# Binding a helix face and a terminal tryptophan

How can one small protein cover greasy side chains while satisfying the charges around them? This site, on a GP-PDE domain-containing protein from a Candidatus Heimdallarchaeota archaeon, mixes nonpolar L45, A46, F50 and V53 with charged E49, K52, D55 and R73, and the chain ends in a tryptophan, W75.

Target: MSSDDSLPLAPIKRLMKSSTGALVSREAVKCMHDLLLAYLEQLSLAAHEFAKVSDKKTITKAMLLAAEKNRKRKW

Starting binder, a helical minibinder of 87 residues: MSEEQKEEVKKIKEELKKIVQKLKEILDEAKKKKISKERAEREVEEEKRKAKRLIKRMKREGAADADRVERFMKRRVNAVLTIIENL

Predicted complex (target, then binder):
């Protein structure tokens, strides 16, 4: 699941370098990979909750955007 | 966990199920304009407070899945509130 090859490291490294102009260590790339997967899962679950309470089977763009805004909502 | 602690966690989970159902009812009533947006928001906040107290009790009982249940309840409450706020 989280240990599979679903998110390659090389594109992550390239994006980190192109966005910053900095050198990026191997450990930093692995850390970014784990953070992106965690964020993807977290956001997907939140958007799915919107779909479920709306009696919908499809996660839409609107649900993802609403879920992203809710990341800042206090519990 | 002792048998008494397991029984308490079971009761808490049943109460949380009732909260989930109540949240859906509040949302449906708000969509049908049977209650005002403001009243619906107040009712959801009340259910949220109940859920938070129940989750705190789960953590005190040592339930291993308490964090997972908390994340689910947060997602559900926040989705319902967001929909109501945008009606």
């Amino acid at each position: 699941m989280s240990s599979d090859d679903s998110l390659p490291l090389a594109p992550i490294k390239r994006l980190m370098k192109s966005s910053t102009g900095a050198l990026v260590s191997r450990e930093a790339v692995k850390c970014m990979h784990d953070l992106l997967l965690a964020y993807l899962e977290q956001l997907s679950l939140a958007a799915h909750e919107f779909a479920k309470v709306s009696d919908k089977k499809t996660i839409t763009k609107a649900m993802l955007l609403a879920a992203e805004k809710n990341r800042k909502r206090k519990w | 966990m002792s048998e008494e602690q397991k029984e308490e966690v079971k009761k808490i989970k049943e109460e949380l199920k009732k909260i989930v159902q109540k949240l859906k009812e509040i949302l449906d009533e708000a969509k049908k304009k049977k209650i005002s947006k403001e009243r619906a928001e107040r009712e959801v906040e009340e259910e949220k407070r109940k859920a938070k107290r129940l989750i705190k009790r789960m953590k005190r009982e040592g339930a291993a899945d308490a964090d997972r249940v908390e994340r689910f309840m947060k997602r559900r409450v926040n989705a319902v509130l967001t929909i109501i706020e945008n009606l």

Every complex here is a model, and every binding outcome is a prediction drawn from it, not a measurement. Each candidate edits the baseline, the best design so far. Edits always name binder residues.

## Helix 3 and its neighbors

What does K48R+K52I+R76Y do? Binder K48 and K52, on helix 2, pack against target W75 and hydrogen-bond to the backbone of the target's tail. R76, on helix 3, touches target V53 and forms a salt bridge with E49.

Result: The calculation strongly disfavors it, finding no reliable binding geometry. Isoleucine cannot supply lysine's hydrogen bond, nor tyrosine the salt bridge, so either loss could matter.

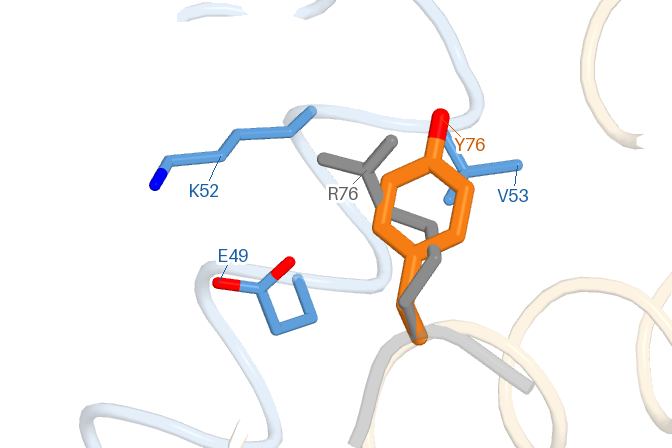
R76Y beside target E49, K52 and V53, with the old side chain gray, the new one orange and the target's residues blue. These views use one predicted model apiece and draw its polar contacts as dashes; some don't hold up in repeat predictions, and the text doesn't count them.

How about A51R+R75K? Binder A51 grazes target W75, while binder R75 lies across target L45, A46 and E49.

Result: This pair is predicted to be very harmful, and the binder's placement becomes uncertain. Arginine may crowd position 51, or lysine may poorly replace the flat guanidinium group at 75.

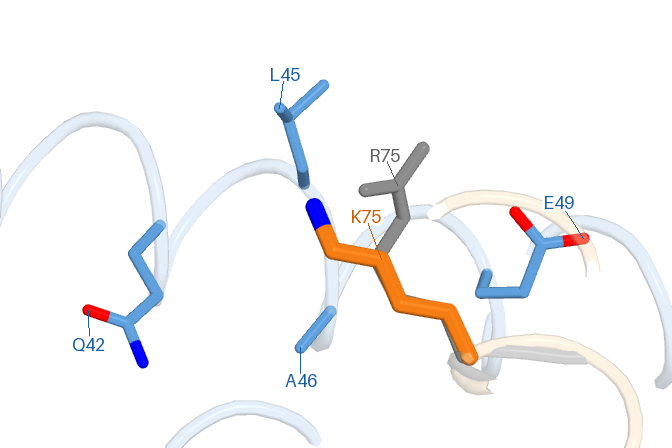
R75K, laid onto the earlier design's pose, near target L45, A46 and E49.

What follows from K50E+N78F? Binder K50 has no lasting target contact, and N78 rests against target R73.

Result: The edits are predicted to stabilize the complex, and both enter the baseline. F78 packs against target N70, R73 and W75, and binder L81 now reaches R73, although binder K48 loses its backbone hydrogen bond. The ring's broader surface is a plausible cause, but E50, still out of contact, may contribute.

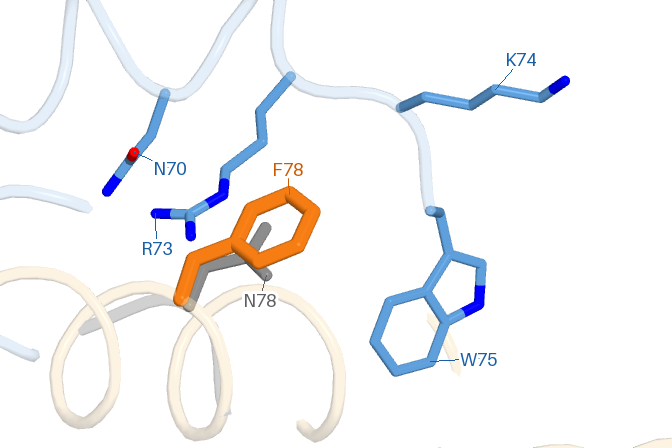
N78F among target N70, R73, K74 and W75.

And K24R+L27V+R75A? On helix 1, K24 pairs with target D55 and L27 brushes target V53. Binder R75 covers target L45, A46 and E49.

Result: The combination is computed to be unfavorable. R24 keeps the salt bridge, but V27 leaves V53 and A75 leaves L45. Binder R76 and A79 also stop packing on target E49, so thinner coverage may be responsible.

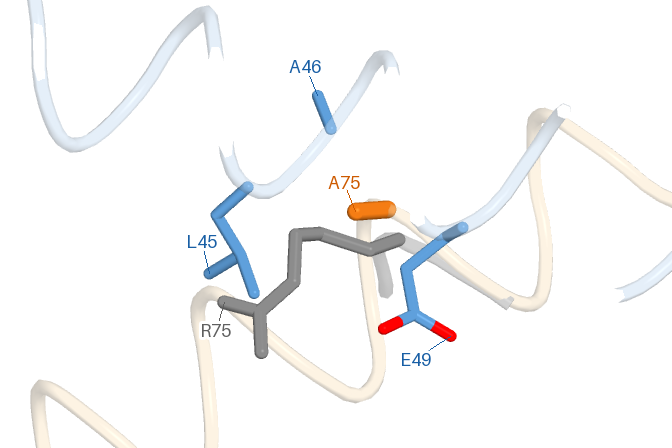
R75A near target L45, A46 and E49.

What happens with R75K+R76Y? Both of these binder arginines touch target E49, the second through its salt bridge.

Result: They are predicted to destabilize the complex severely, leaving no trustworthy pose. Removing both guanidinium groups may leave E49 poorly partnered.

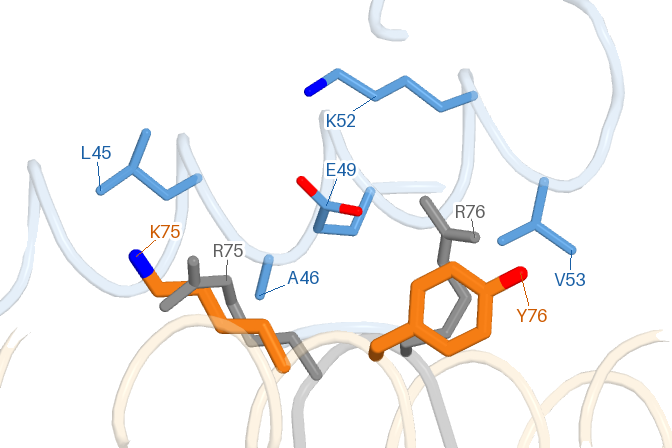
R75K+R76Y facing target L45, A46, E49, K52 and V53.

Where does R75L+L81P lead? Binder R75 spans target L45, A46 and E49, and L81 leans on target R73.

Result: It is heavily disfavored by the calculation, with no dependable arrangement of the chains. Proline lacks a backbone NH and probably disrupts helix 3, so leucine's own effect is unknown.

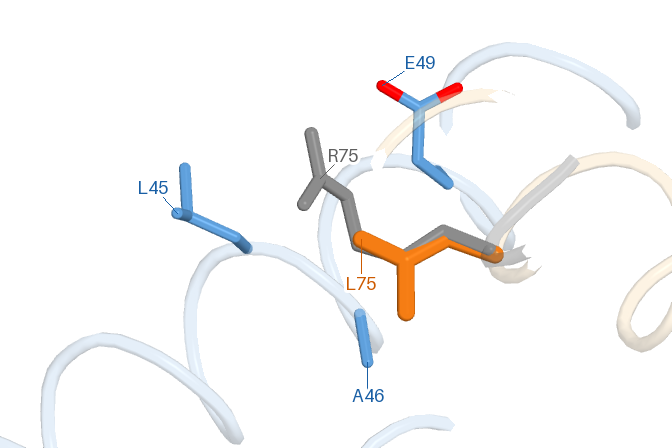
R75L beside target L45, A46 and E49.

What about I55V+F72I+R75S? Binder I55 makes no stable contact, F72 packs on target E49, and R75 covers the same patch as before.

Result: The trio is predicted to be harmless but no better, so the baseline stays. S75 keeps target A46 and E49, while I72 takes over L45. That handover may offset the smaller side chain, and it shows that the model can do without arginine at 75.

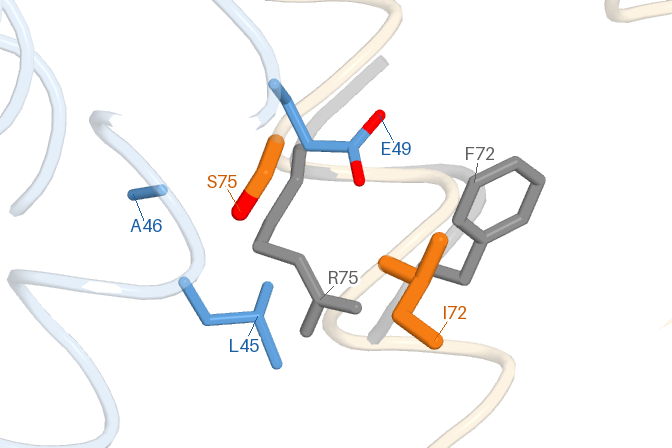
R75S+F72I near target L45, A46 and E49.

## Around the tryptophan and the helix face

How does K48I+E85D fare? Binder K48 packs against target W75, and E85 forms a salt bridge with target R73.

Result: It is predicted to be harmful, even though I48 and D85 retain both interactions. The contacts offer no explanation, though both replacements are shorter and generally less suited to helices.

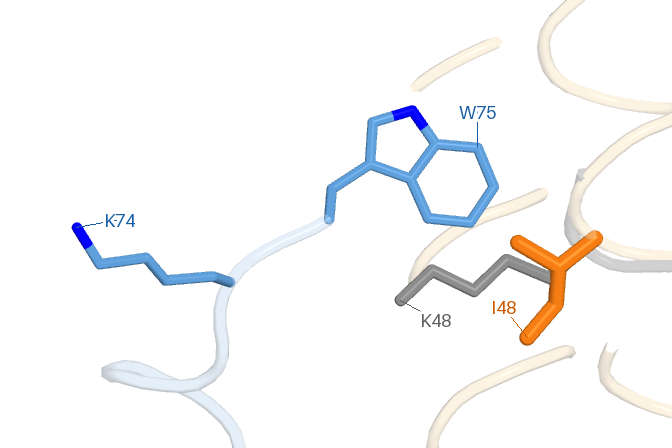
K48I beside target K74 and W75.

What comes of K22E+F72I+M73A? Binder K22 holds no contact, F72 rests on target E49, and M73 only skims target W75.

Result: The calculation favors this candidate, and all three edits are carried forward. E22 and I72 make no persistent contact, and A73 still skims W75. Elsewhere, binder K24 and L27 now pack on target V53, although binder D28 approaches the like-charged target D55. Helix 1 may sit more snugly, but no single edit can take the credit.

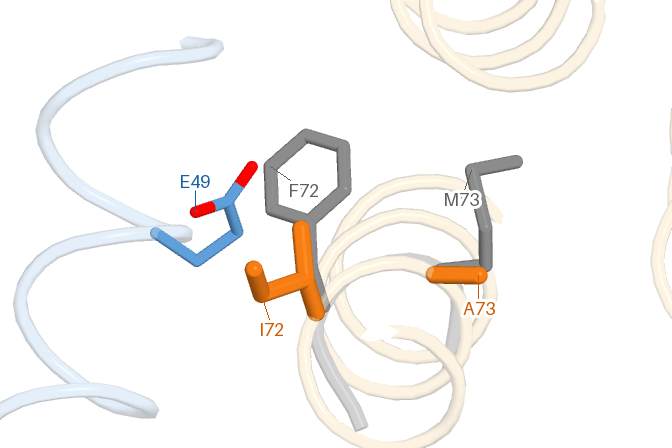
F72I+M73A near target E49.

What of I19V+V20A+I83L? Binder I19 and V20 do not engage the target, while I83 packs against target F50.

Result: The change is computed to be neutral and is not kept. L83 still meets F50, which suggests that either nonpolar isomer suits the ring.

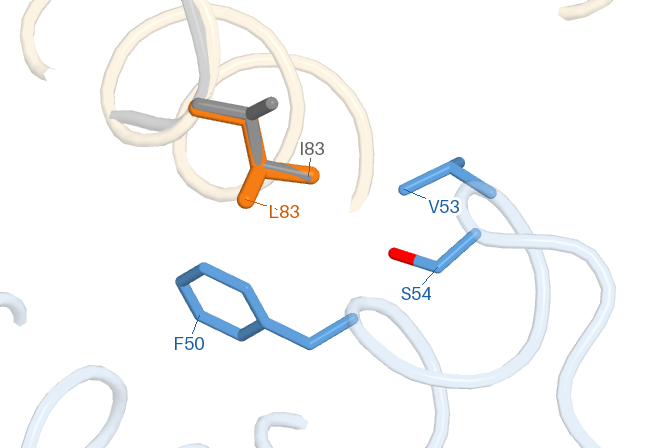
I83L beside target F50, V53 and S54.

What is the effect of K18E+I55V? Neither K18 on helix 1 nor I55 on helix 2 steadily touches the target.

Result: The pair is predicted to destabilize the complex. The new residues make no contacts either, so the interface does not explain it. Altered charge or packing within the binder is one possibility.

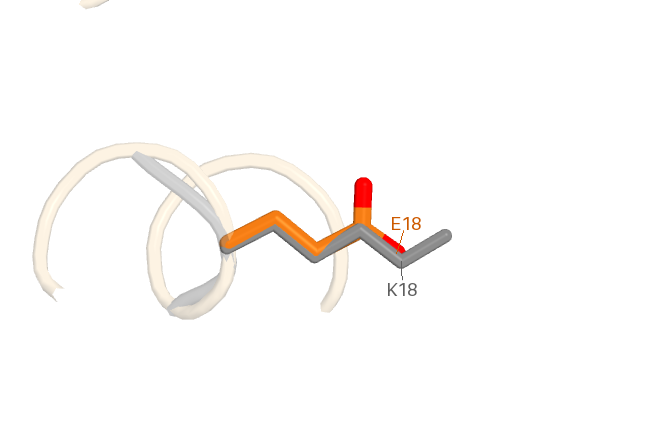
K18E, with no target residue close enough to be drawn.

How does the site respond to R76Y+V77Y+T82L? Binder R76 pairs with target E49, and V77 touches target W75. T82 packs on target F50 and hydrogen-bonds to target N70 and R73.

Result: This is computed to be highly unfavorable, and no convincing pose emerges. The edits remove the side chains behind a salt bridge and hydrogen bonds while adding bulk beside W75, any of which could be costly.

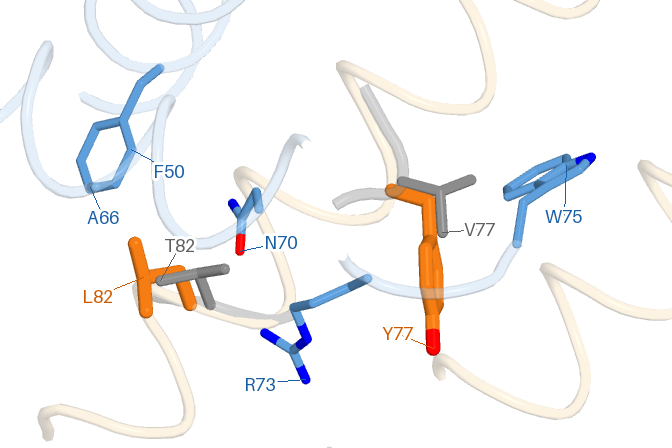
T82L+V77Y among target F50, N70, R73 and W75.

## Helix 1 and the flanks of helix 3

What does L23T+R71V bring? Binder L23 has no regular target contact, and binder R71 just reaches target Q42.

Result: The calculation disfavors it. Neither new residue holds a contact. Binder I83 gains target V53, but K24 and L27 lose it, and the salt bridge from K24 to target D55 disappears. Polar threonine may unsettle the packing that positions helix 1.

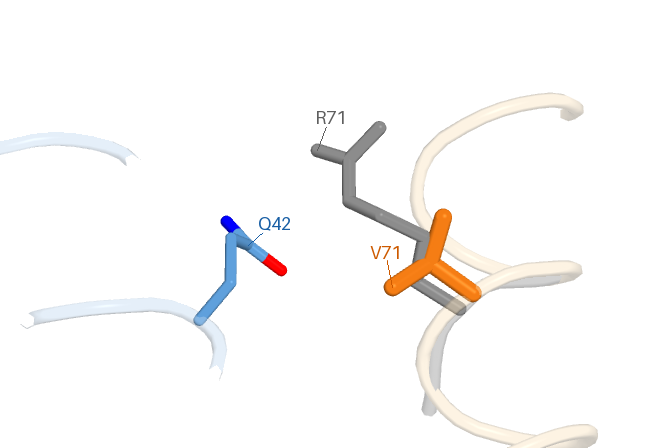
R71V near target Q42.

And L27I+E85M? Binder L27 packs on target V53, and E85 balances the charge of target R73.

Result: The predicted harm is large. I27 only grazes V53, binder K24 slips off it as I83 moves in, and M85 makes no sustained contact. Losing the salt bridge is a likely cost, perhaps compounded by looser packing from helix 1.

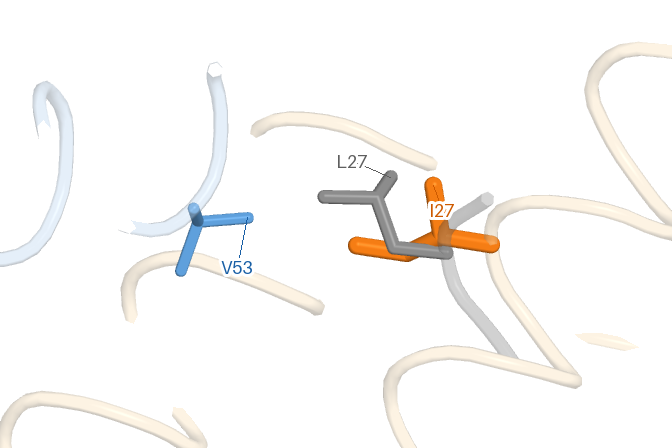
L27I beside target V53.

What happens with three aromatics, L27Y+R75W+R76Y? Binder L27 and R76 both touch target V53, R76 pairs with target E49, and R75 covers target L45, A46 and E49.

Result: They are predicted to destabilize the complex greatly. Both tyrosines touch V53, and the binder's new tryptophan meets target A46, E49, N70 and R71, but the E49 salt bridge is gone. Added packing apparently cannot compensate. Every candidate so far with R76Y fares far worse, though that edit never appears alone.

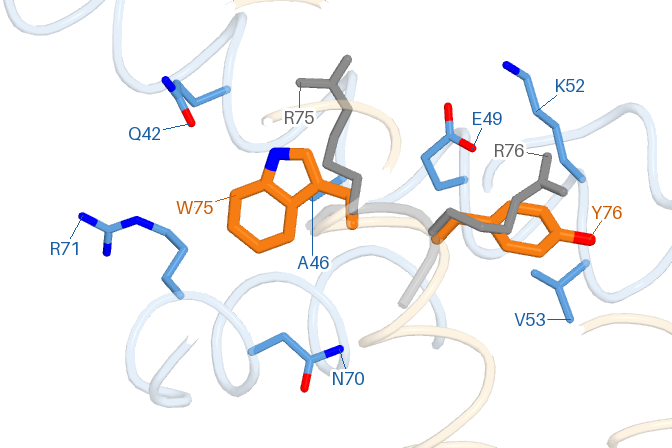
R75W+R76Y among target A46, E49, V53, N70 and R71.

What about R71V+I83L? Binder R71 lightly touches target Q42, and I83 sits against target F50.

Result: The pair is predicted to be harmless, with no gain, and the baseline stands. Both contacts persist, and binder R75 adds a hydrogen bond to Q42. The tolerance of R71V here points toward L23T as the earlier liability.

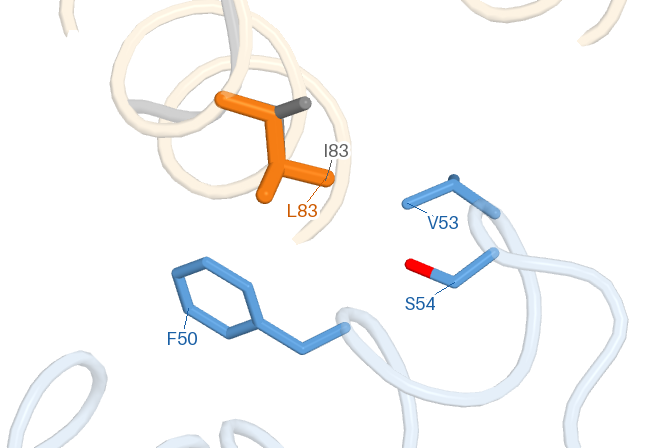
I83L near target F50, V53 and S54.

## What this target wants

The best design carries K22E+K50E+F72I+M73A+N78F. The calculation favors it by a wide margin over the start and models its interface with confidence.

Final binder: MSEEQKEEVKKIKEELKKIVQELKEILDEAKKKKISKERAEREVEEEKREAKRLIKRMKREGAADADRVERIAKRRVFAVLTIIENL

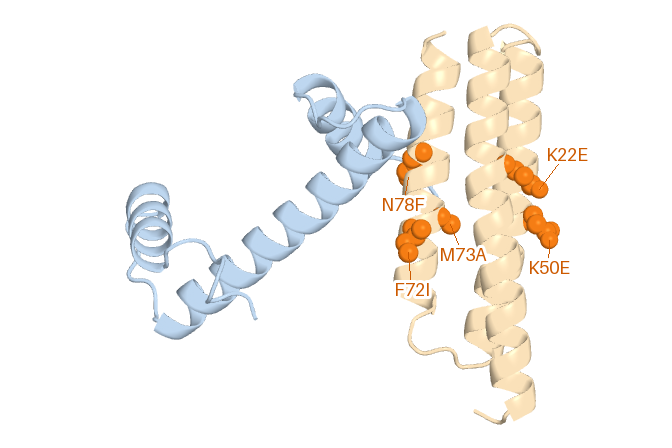
The whole final complex, target pale blue and binder pale orange, with side chains that differ from the start as orange spheres.

The predictions favor an interface built on helix 3, with arginine at 76 for target E49 and an acid, preferably glutamate, at 85 for target R73. They also favor a design with an aromatic ring at 78, against target N70, R73 and W75. Target F50 is covered by small A79, hydrogen-bonding T82, and isoleucine or leucine at 83. Binder R75 covers target L45, A46 and E49, though serine is tolerated in a candidate where I72 takes over L45.

On the flanks, the favored design surrounds target W75 with binder K48, K52, E70, K74 and V77. Helix 1 supplies a positive charge at 24 for target D55 and leucine at 27 for target V53.

The predictions argue against trading salt bridges for bulk, placing proline within helix 3, or assuming that residues away from the target are free to change. Because all the edits come in groups, each preference for a single position remains an inference.